# Editing a nanobody against a GYD domain-containing protein

The surface this nanobody covers is a largely helical stretch of a GYD domain-containing protein from Rhodobacterales, together with the loop and strand that follow it. Binding effects and structures alike are model predictions here, and experiments might show something different.

Target sequence: MTLQLLCSFTATDDGWQAAYDQSAETRAQAGLTQLQLWRAADEPGTVWALYGVNDRAKAQGWLDGAAQLSGGRVASASFLTTL

Starting nanobody: QVQLQESGGGLVQAGDSLRLSCAASGRTSSISTMGWFRQAPGKEREFVAASGSYTEYADSVKGRFTISRNNAKNTVYLQMNSLKPEDTAVYYCVAVLRDVNAYTGTQTVTEYWGQGTQVTVSS

Predicted starting complex, target first:
Amino acid sequence: MTLQLLCSFTATDDGWQAAYDQSAETRAQAGLTQLQLWRAADEPGTVWALYGVNDRAKAQGWLDGAAQLSGGRVASASFLTTL
Amino acid sequence: QVQLQESGGGLVQAGDSLRLSCAASGRTSSISTMGWFRQAPGKEREFVAASGSYTEYADSVKGRFTISRNNAKNTVYLQMNSLKPEDTAVYYCVAVLRDVNAYTGTQTVTEYWGQGTQVTVSS
Repeated sequence: MTLQLLCSFTATDDGWQAAYDQSAETRAQAGLTQLQLWRAADEPGTVWALYGVNDRAKAQGWLDGAAQLSGGRVASASFLTTL
Repeated sequence: QVQLQESGGGLVQAGDSLRLSCAASGRTSSISTMGWFRQAPGKEREFVAASGSYTEYADSVKGRFTISRNNAKNTVYLQMNSLKPEDTAVYYCVAVLRDVNAYTGTQTVTEYWGQGTQVTVSS
């Protein structure tokens, strides 16, 4: 089964996209591969992302690290397995 | 709830150093990350530095600013060296609390922000 991570972000600041894009290398080092990026249709300040997870411990380290503030301000995260 | 108390701001000259402190109180055992943002007049609030399981800096402050954390005191520090007029801003402390839903395993985040401390760097 392939492990995935579904995140939401507080993306109310105009600079959110730039901060997110600048953090791509940090996400890659955490073993995250971006599969989808969405803006919530009914909540314009919310972005959702789906990532493939190569290493759960590194992904959790990313969630526990500076990326919560530097990389787009994660608001929620759930690890998921493909059915 | 978490309360944040910032200190250490002030007026300095270019090239000087300044050390900011931010003490967290309340439900501090859930704090995963602490950090600093800043907002200069007429600009968007921008990330400066954060410390959690790893540490990151904005490119504009790398090599000049150092974030450190005393977990026993729930306090984060920002050592600012070689200050430039461009560093003039209100500096905000931020603490991030992570909660895990016992039924779903979903991790949710709440951010607490300080009131800010003014740093002014004259040329």

Numbering runs sequentially along each chain, without an antibody scheme. The binder's CDR2 lies along target residues G61 to S70, while side chains from CDR1, CDR3 and the framework surround target L69. CDR3 also pairs with the target strand at A75 and A77 and forms salt bridges to target D64 and R73.

Each step edits the binder and is compared with the baseline, the best design up to that point.

## Step 1: V94->L

V94, in CDR3, rests against target L69, and leucine lengthens it by one carbon. The edit is predicted to be tolerated, with about the same rank, and the baseline stays. L94 keeps the L69 contact, while binder T33 and S53 lose some hydrogen bonds to the target backbone. A slightly larger aliphatic group seems to fit without adding anything.

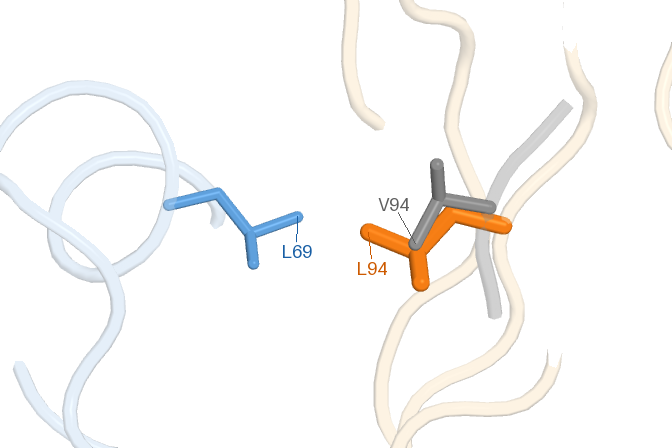
V94->L beside target L69, with the old side chain in gray, the new one in orange and target residues in blue. Only one of the repeated predictions is pictured each time, with dashes for its possible hydrogen bonds; a bond that most other predictions lack is treated as absent in the text.

## Step 2: E56->N and T106->I

E56, in CDR2, touches target A66 and hydrogen-bonds to S70. T106, in CDR3, hydrogen-bonds to target S78. The pair ranks lower and is dropped. N56 still bonds to S70 but leaves A66, I106 only grazes A77 and S78, and binder S53 loses its hydrogen bonds to G61, D64 and G65. A looser CDR2 may be the cause, though neither edit is tested alone.

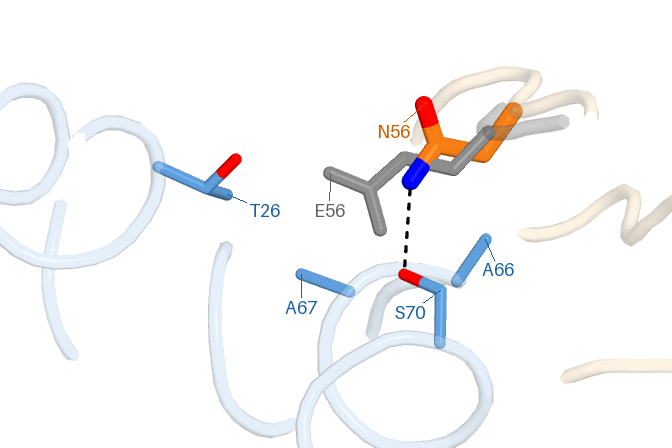
E56->N with target T26, A66, A67 and S70.

## Step 3: V94->N

A polar amide replaces the valine that meets target L69. This design is predicted to bind more weakly, so valine stays. N94 hydrogen-bonds to target R73 instead, and binder T33 loses both its L69 contact and its bonds to the D64 and G65 backbone. The new bond probably cannot make up for the thinner nonpolar cover around L69.

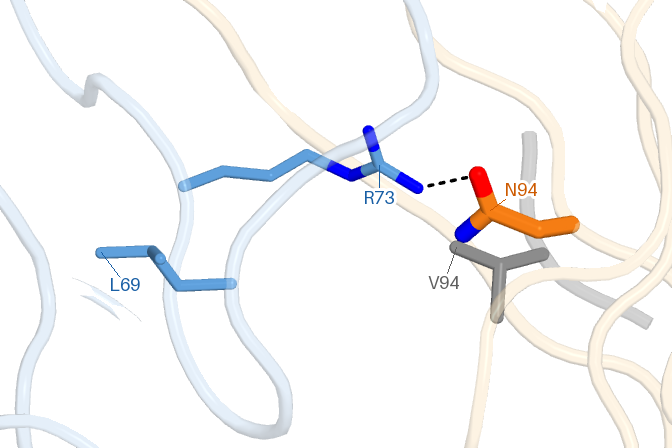
V94->N with target L69 and R73.

## Step 4: E111->Q

E111, in CDR3, forms a salt bridge with target R73. Glutamine has nearly the same shape but no charge. The edit is expected to reduce affinity sharply and is not kept. The model cannot place this binder reliably, so there are no new contacts to read. With so little change in shape, the lost charge is the likely cause.

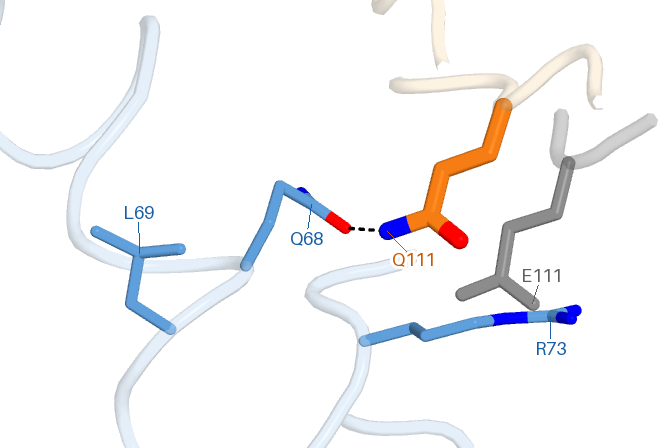
E111->Q with target Q68, L69 and R73.

## Step 5: E111->W

The glutamate paired with target R73 now becomes a large aromatic residue. The design ranks far lower, and E111 remains. Again, no dependable binding arrangement emerges. Tryptophan can stack against arginine in other settings, but here it apparently cannot stand in for the salt bridge.

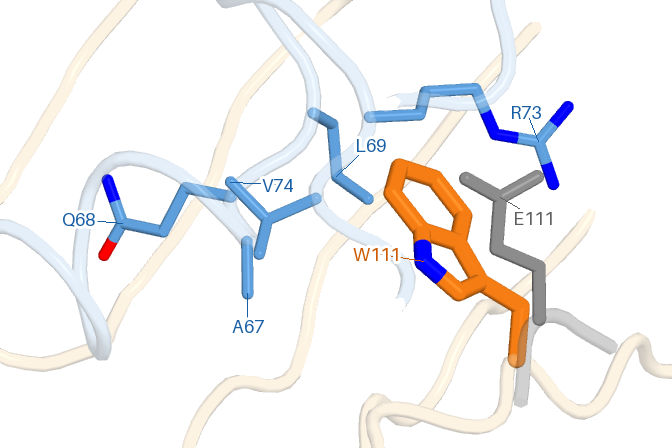
E111->W with target A67, Q68, L69, R73 and V74.

## Step 6: T106->L

Leucine removes the hydroxyl with which T106 hydrogen-bonds to target S78. The result is predicted to bind more tightly and becomes the baseline. L106 only brushes S76, A77 and S78. In the framework, binder E44 gains contact with target D14, and binder R45 comes near target R73, both pairings of like charge. These contacts do not explain the gain, but the S78 bond is evidently dispensable.

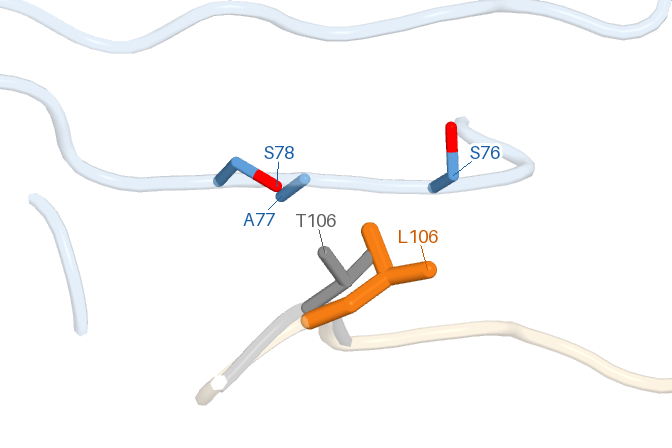
T106->L with target S76, A77 and S78.

## Step 7: V94->E and V96->A

Both CDR3 valines lie against target L69, and V96 also reaches Q68. Together the edits are predicted to be severely damaging, and both are discarded. E94 forms a salt bridge with target R73, while A96 has no consistent contact. In CDR2, Y54 loses its contact with target W62 and E56 its hydrogen bond to target T26. Taking two nonpolar partners from L69 likely outweighs the added charge pair, though each edit's share is unknown.

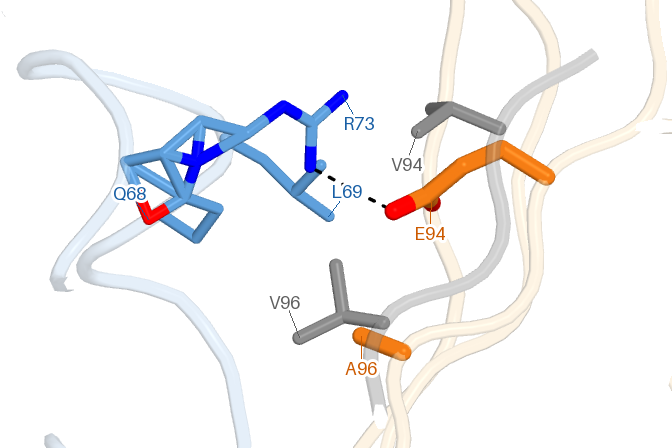
V94->E and V96->A with target Q68, L69 and R73.

## Step 8: L106->Y

L106 sits lightly on the target strand from S76 to S78, and tyrosine brings a ring and a hydroxyl. The design ranks lower, leaving leucine in place. Y106 does hydrogen-bond to S76 and lies against S76 and A77. The contacts therefore give no reason for the decline, and a fuller set of them need not mean a better design.

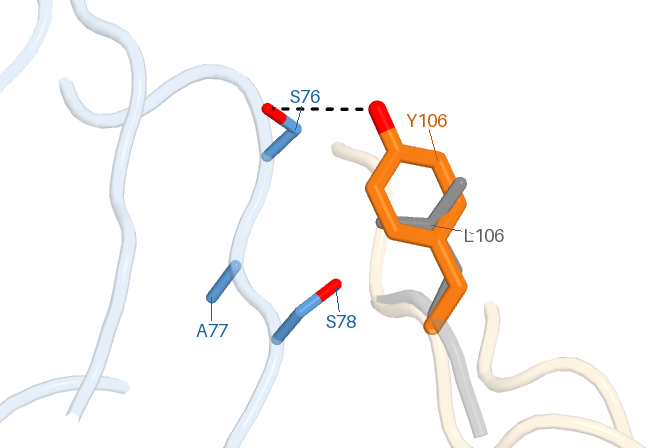
L106->Y with target S76, A77 and S78.

## Step 9: T33->V and R98->K

T33, in CDR1, touches target L69 and hydrogen-bonds to Q68 and the backbone of D64 and G65. R98, in CDR3, forms a salt bridge with target D64. The pair is expected to enhance affinity, and both edits enter the baseline.

V33 gives up the hydrogen bonds and sits against G65 and L69, K98 preserves the salt bridge, and binder Q107 loses a packing contact with target A77. Valine is shaped like threonine but is wholly nonpolar, which may suit the surroundings of L69. The gain cannot be assigned to either edit alone.

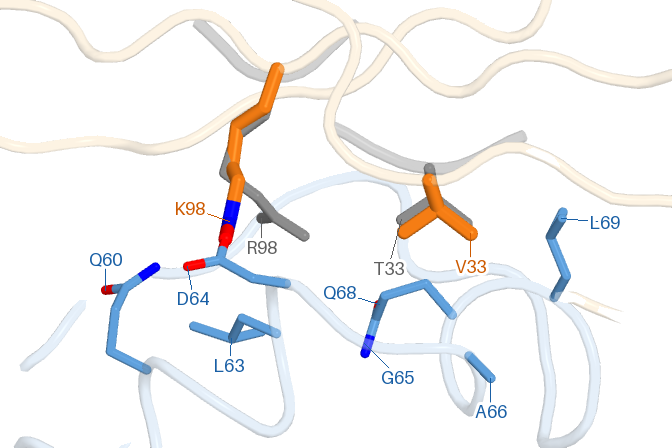
T33->V and R98->K with target Q60, L63, D64, G65, A66, Q68 and L69.

## Step 10: Y54->F and E111->W

Y54, in CDR2, contacts target T26, W62, G65, A66 and A67, and hydrogen-bonds to the backbone of W62, A66 and A67. E111 lies against target R73 and forms a salt bridge with it. This combination ranks far lower and is set aside. Its position on the target is too uncertain to describe. E111->W alone had a similar effect in step 5, so the cost of removing the tyrosine hydroxyl remains unknown.

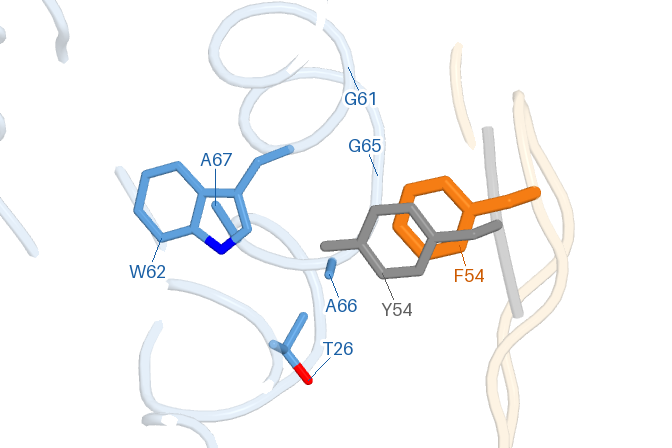
Y54->F with target T26, G61, W62, G65, A66 and A67.

## Step 11: G35->I and T108->Q

G35, in CDR1, just reaches target L69, and T108, in CDR3, skims target A75 and S76. Much weaker binding is predicted, and neither edit is kept. The model settles on no credible complex. Isoleucine may crowd L69 where glycine left room, but the glutamine could also be responsible.

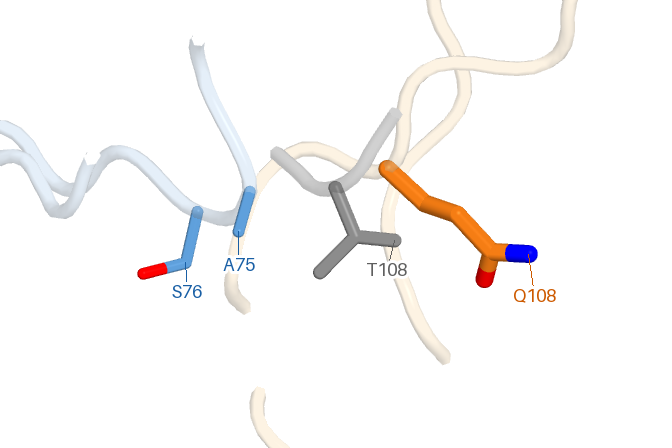
T108->Q with target A75 and S76.

## Step 12: E111->I

A branched, nonpolar side chain replaces the glutamate that both touches target R73 and balances its charge. The edit is predicted to be damaging, so the baseline keeps E111. I111 still lies against R73 but cannot form the salt bridge. As with glutamine and tryptophan, the missing negative charge is the simplest explanation.

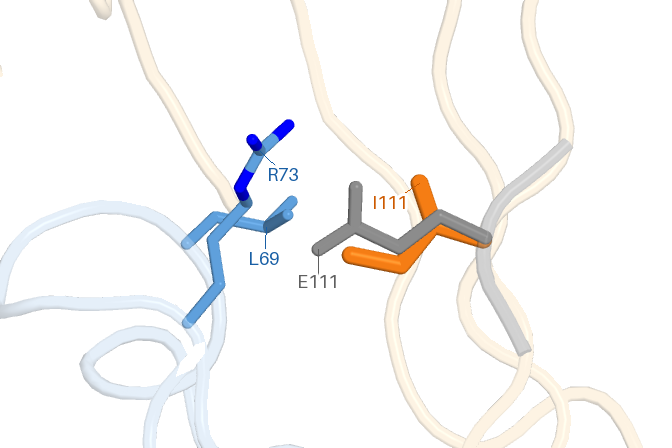
E111->I with target L69 and R73.

## Step 13: T55->N

T55, in CDR2, makes only glancing contact with target A66. With asparagine the rank is essentially unchanged, and the edit is not carried forward. N55 is just as marginal, although binder V33 gains contact with target Q68 and binder S53 adds a hydrogen bond to the D64 backbone. This position probably lies too far out for the swap to matter.

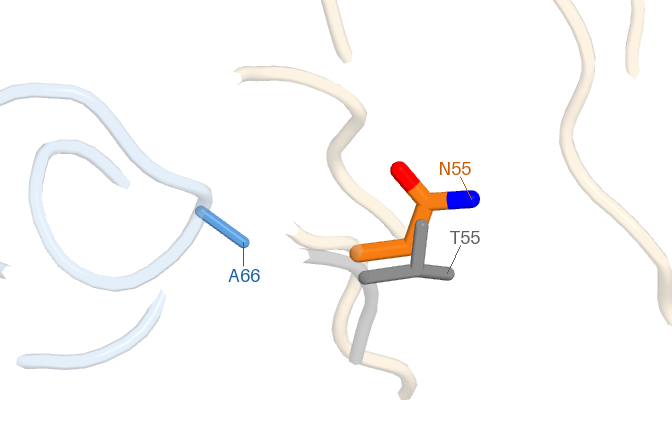
T55->N with target A66.

## Step 14: V94->F

An aromatic ring takes the place of the valine next to target L69. A large loss of affinity is expected, and V94 is retained. No trustworthy bound structure is obtained. Since leucine is tolerated and asparagine ranks lower, the site seems to need a nonpolar group of limited size, and the rigid ring likely exceeds that limit.

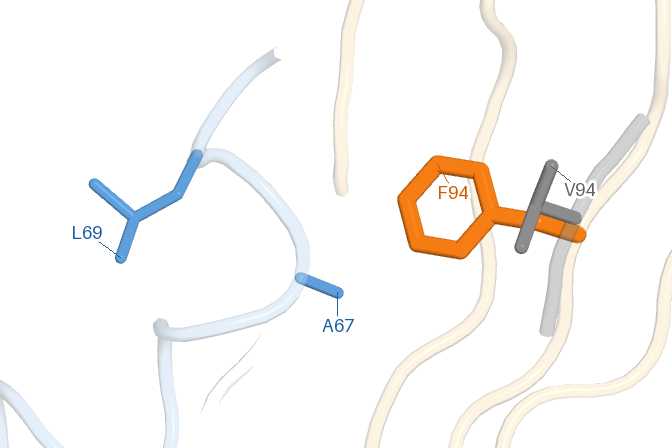
V94->F with target A67 and L69.

## Step 15: V109->F

V109, in CDR3, touches target A75 and shares a backbone hydrogen bond with it. Phenylalanine is predicted to be strongly advantageous, and this design becomes the baseline. F109 keeps both interactions and extends to target L63, Q68 and V74, while binder V33 gains contact with Q68. The ring probably fills a largely nonpolar space between helix and strand that valine is too short to reach.

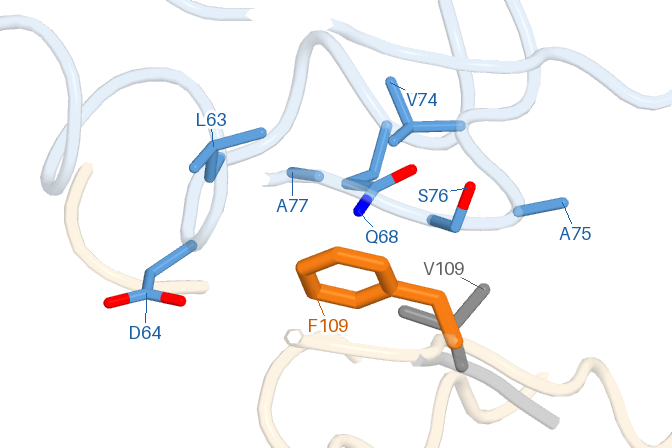
V109->F with target L63, D64, Q68, V74, A75, S76 and A77.

## Step 16: G52->S

G52, in CDR2, has faint contact with target D64 and G65. Serine is predicted to be tolerated without improving the rank, so the baseline is unchanged.

S52 sits against G65 and A66 and hydrogen-bonds to the A66 backbone. Binder Y54 adds a bond to that backbone too, and binder E44 and E56 gain contact with target D14 and A67, respectively. However, binder S53 loses its bonds to G61 and D64, and V33 leaves Q68. The gains and losses appear to cancel.

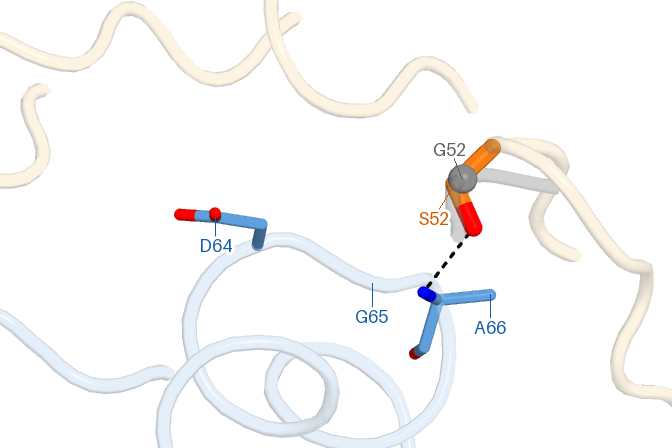
G52->S with target D64, G65 and A66.

## Step 17: G35->N and G105->A

Both glycines are in slight contact with the target, G35 at L69 and G105, in CDR3, at A77. The design ranks far lower, and both glycines stay. N35 now presses against L69, while binder F47 and A50 lose that residue and S53 loses its bond to G61. A105 still only grazes A77. Asparagine may displace better nonpolar partners of L69, which would fit crowding in step 11, but position 35 is never edited alone.

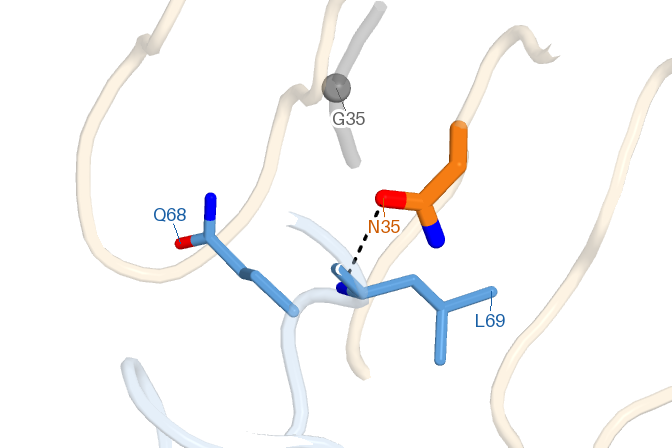
G35->N with target Q68 and L69.

## The resulting design

The best design is the one from step 15, carrying T33->V, R98->K, T106->L and V109->F. It ranks far higher than the starting nanobody, and its interface is predicted with confidence.

Final nanobody: QVQLQESGGGLVQAGDSLRLSCAASGRTSSISVMGWFRQAPGKEREFVAASGSYTEYADSVKGRFTISRNNAKNTVYLQMNSLKPEDTAVYYCVAVLKDVNAYTGLQTFTEYWGQGTQVTVSS

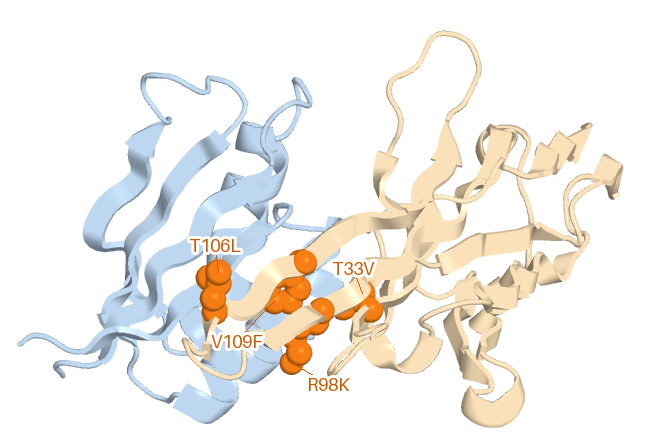
The whole final complex, with the target in pale blue, the binder in pale orange and side chains that differ from the start as orange spheres.

## What this target wants from a binder

The predictions favor a close, nonpolar enclosure for target L69, supplied by binder V33, F37, F47, A50, V94 and V96. Position 94 suits valine or leucine, and polar or aromatic replacements there are best avoided. Glycine is the safer choice at 35, although that evidence comes from paired edits.

Bulk is favored at binder position 109, where phenylalanine spans target L63, Q68, V74 and A75 and gives the largest predicted gain. Backbone hydrogen bonds from binder Q107 and F109 hold CDR3 along the strand. Nearby, position 106 does better with leucine than with threonine or tyrosine, for reasons the contacts leave open.

The predictions also favor glutamate at 111 opposite target R73, since every uncharged replacement tried ranks lower. Target D64 has a positive partner at 98 in the best design, though the need for that charge is untested. In CDR2, S53, Y54 and E56 carry the contacts along the helical stretch, while 52 and 55 accept the small polar residues tried. Above all, the predictions argue against removing the charge at 111 or trading the nonpolar cover of L69 for new polar contacts.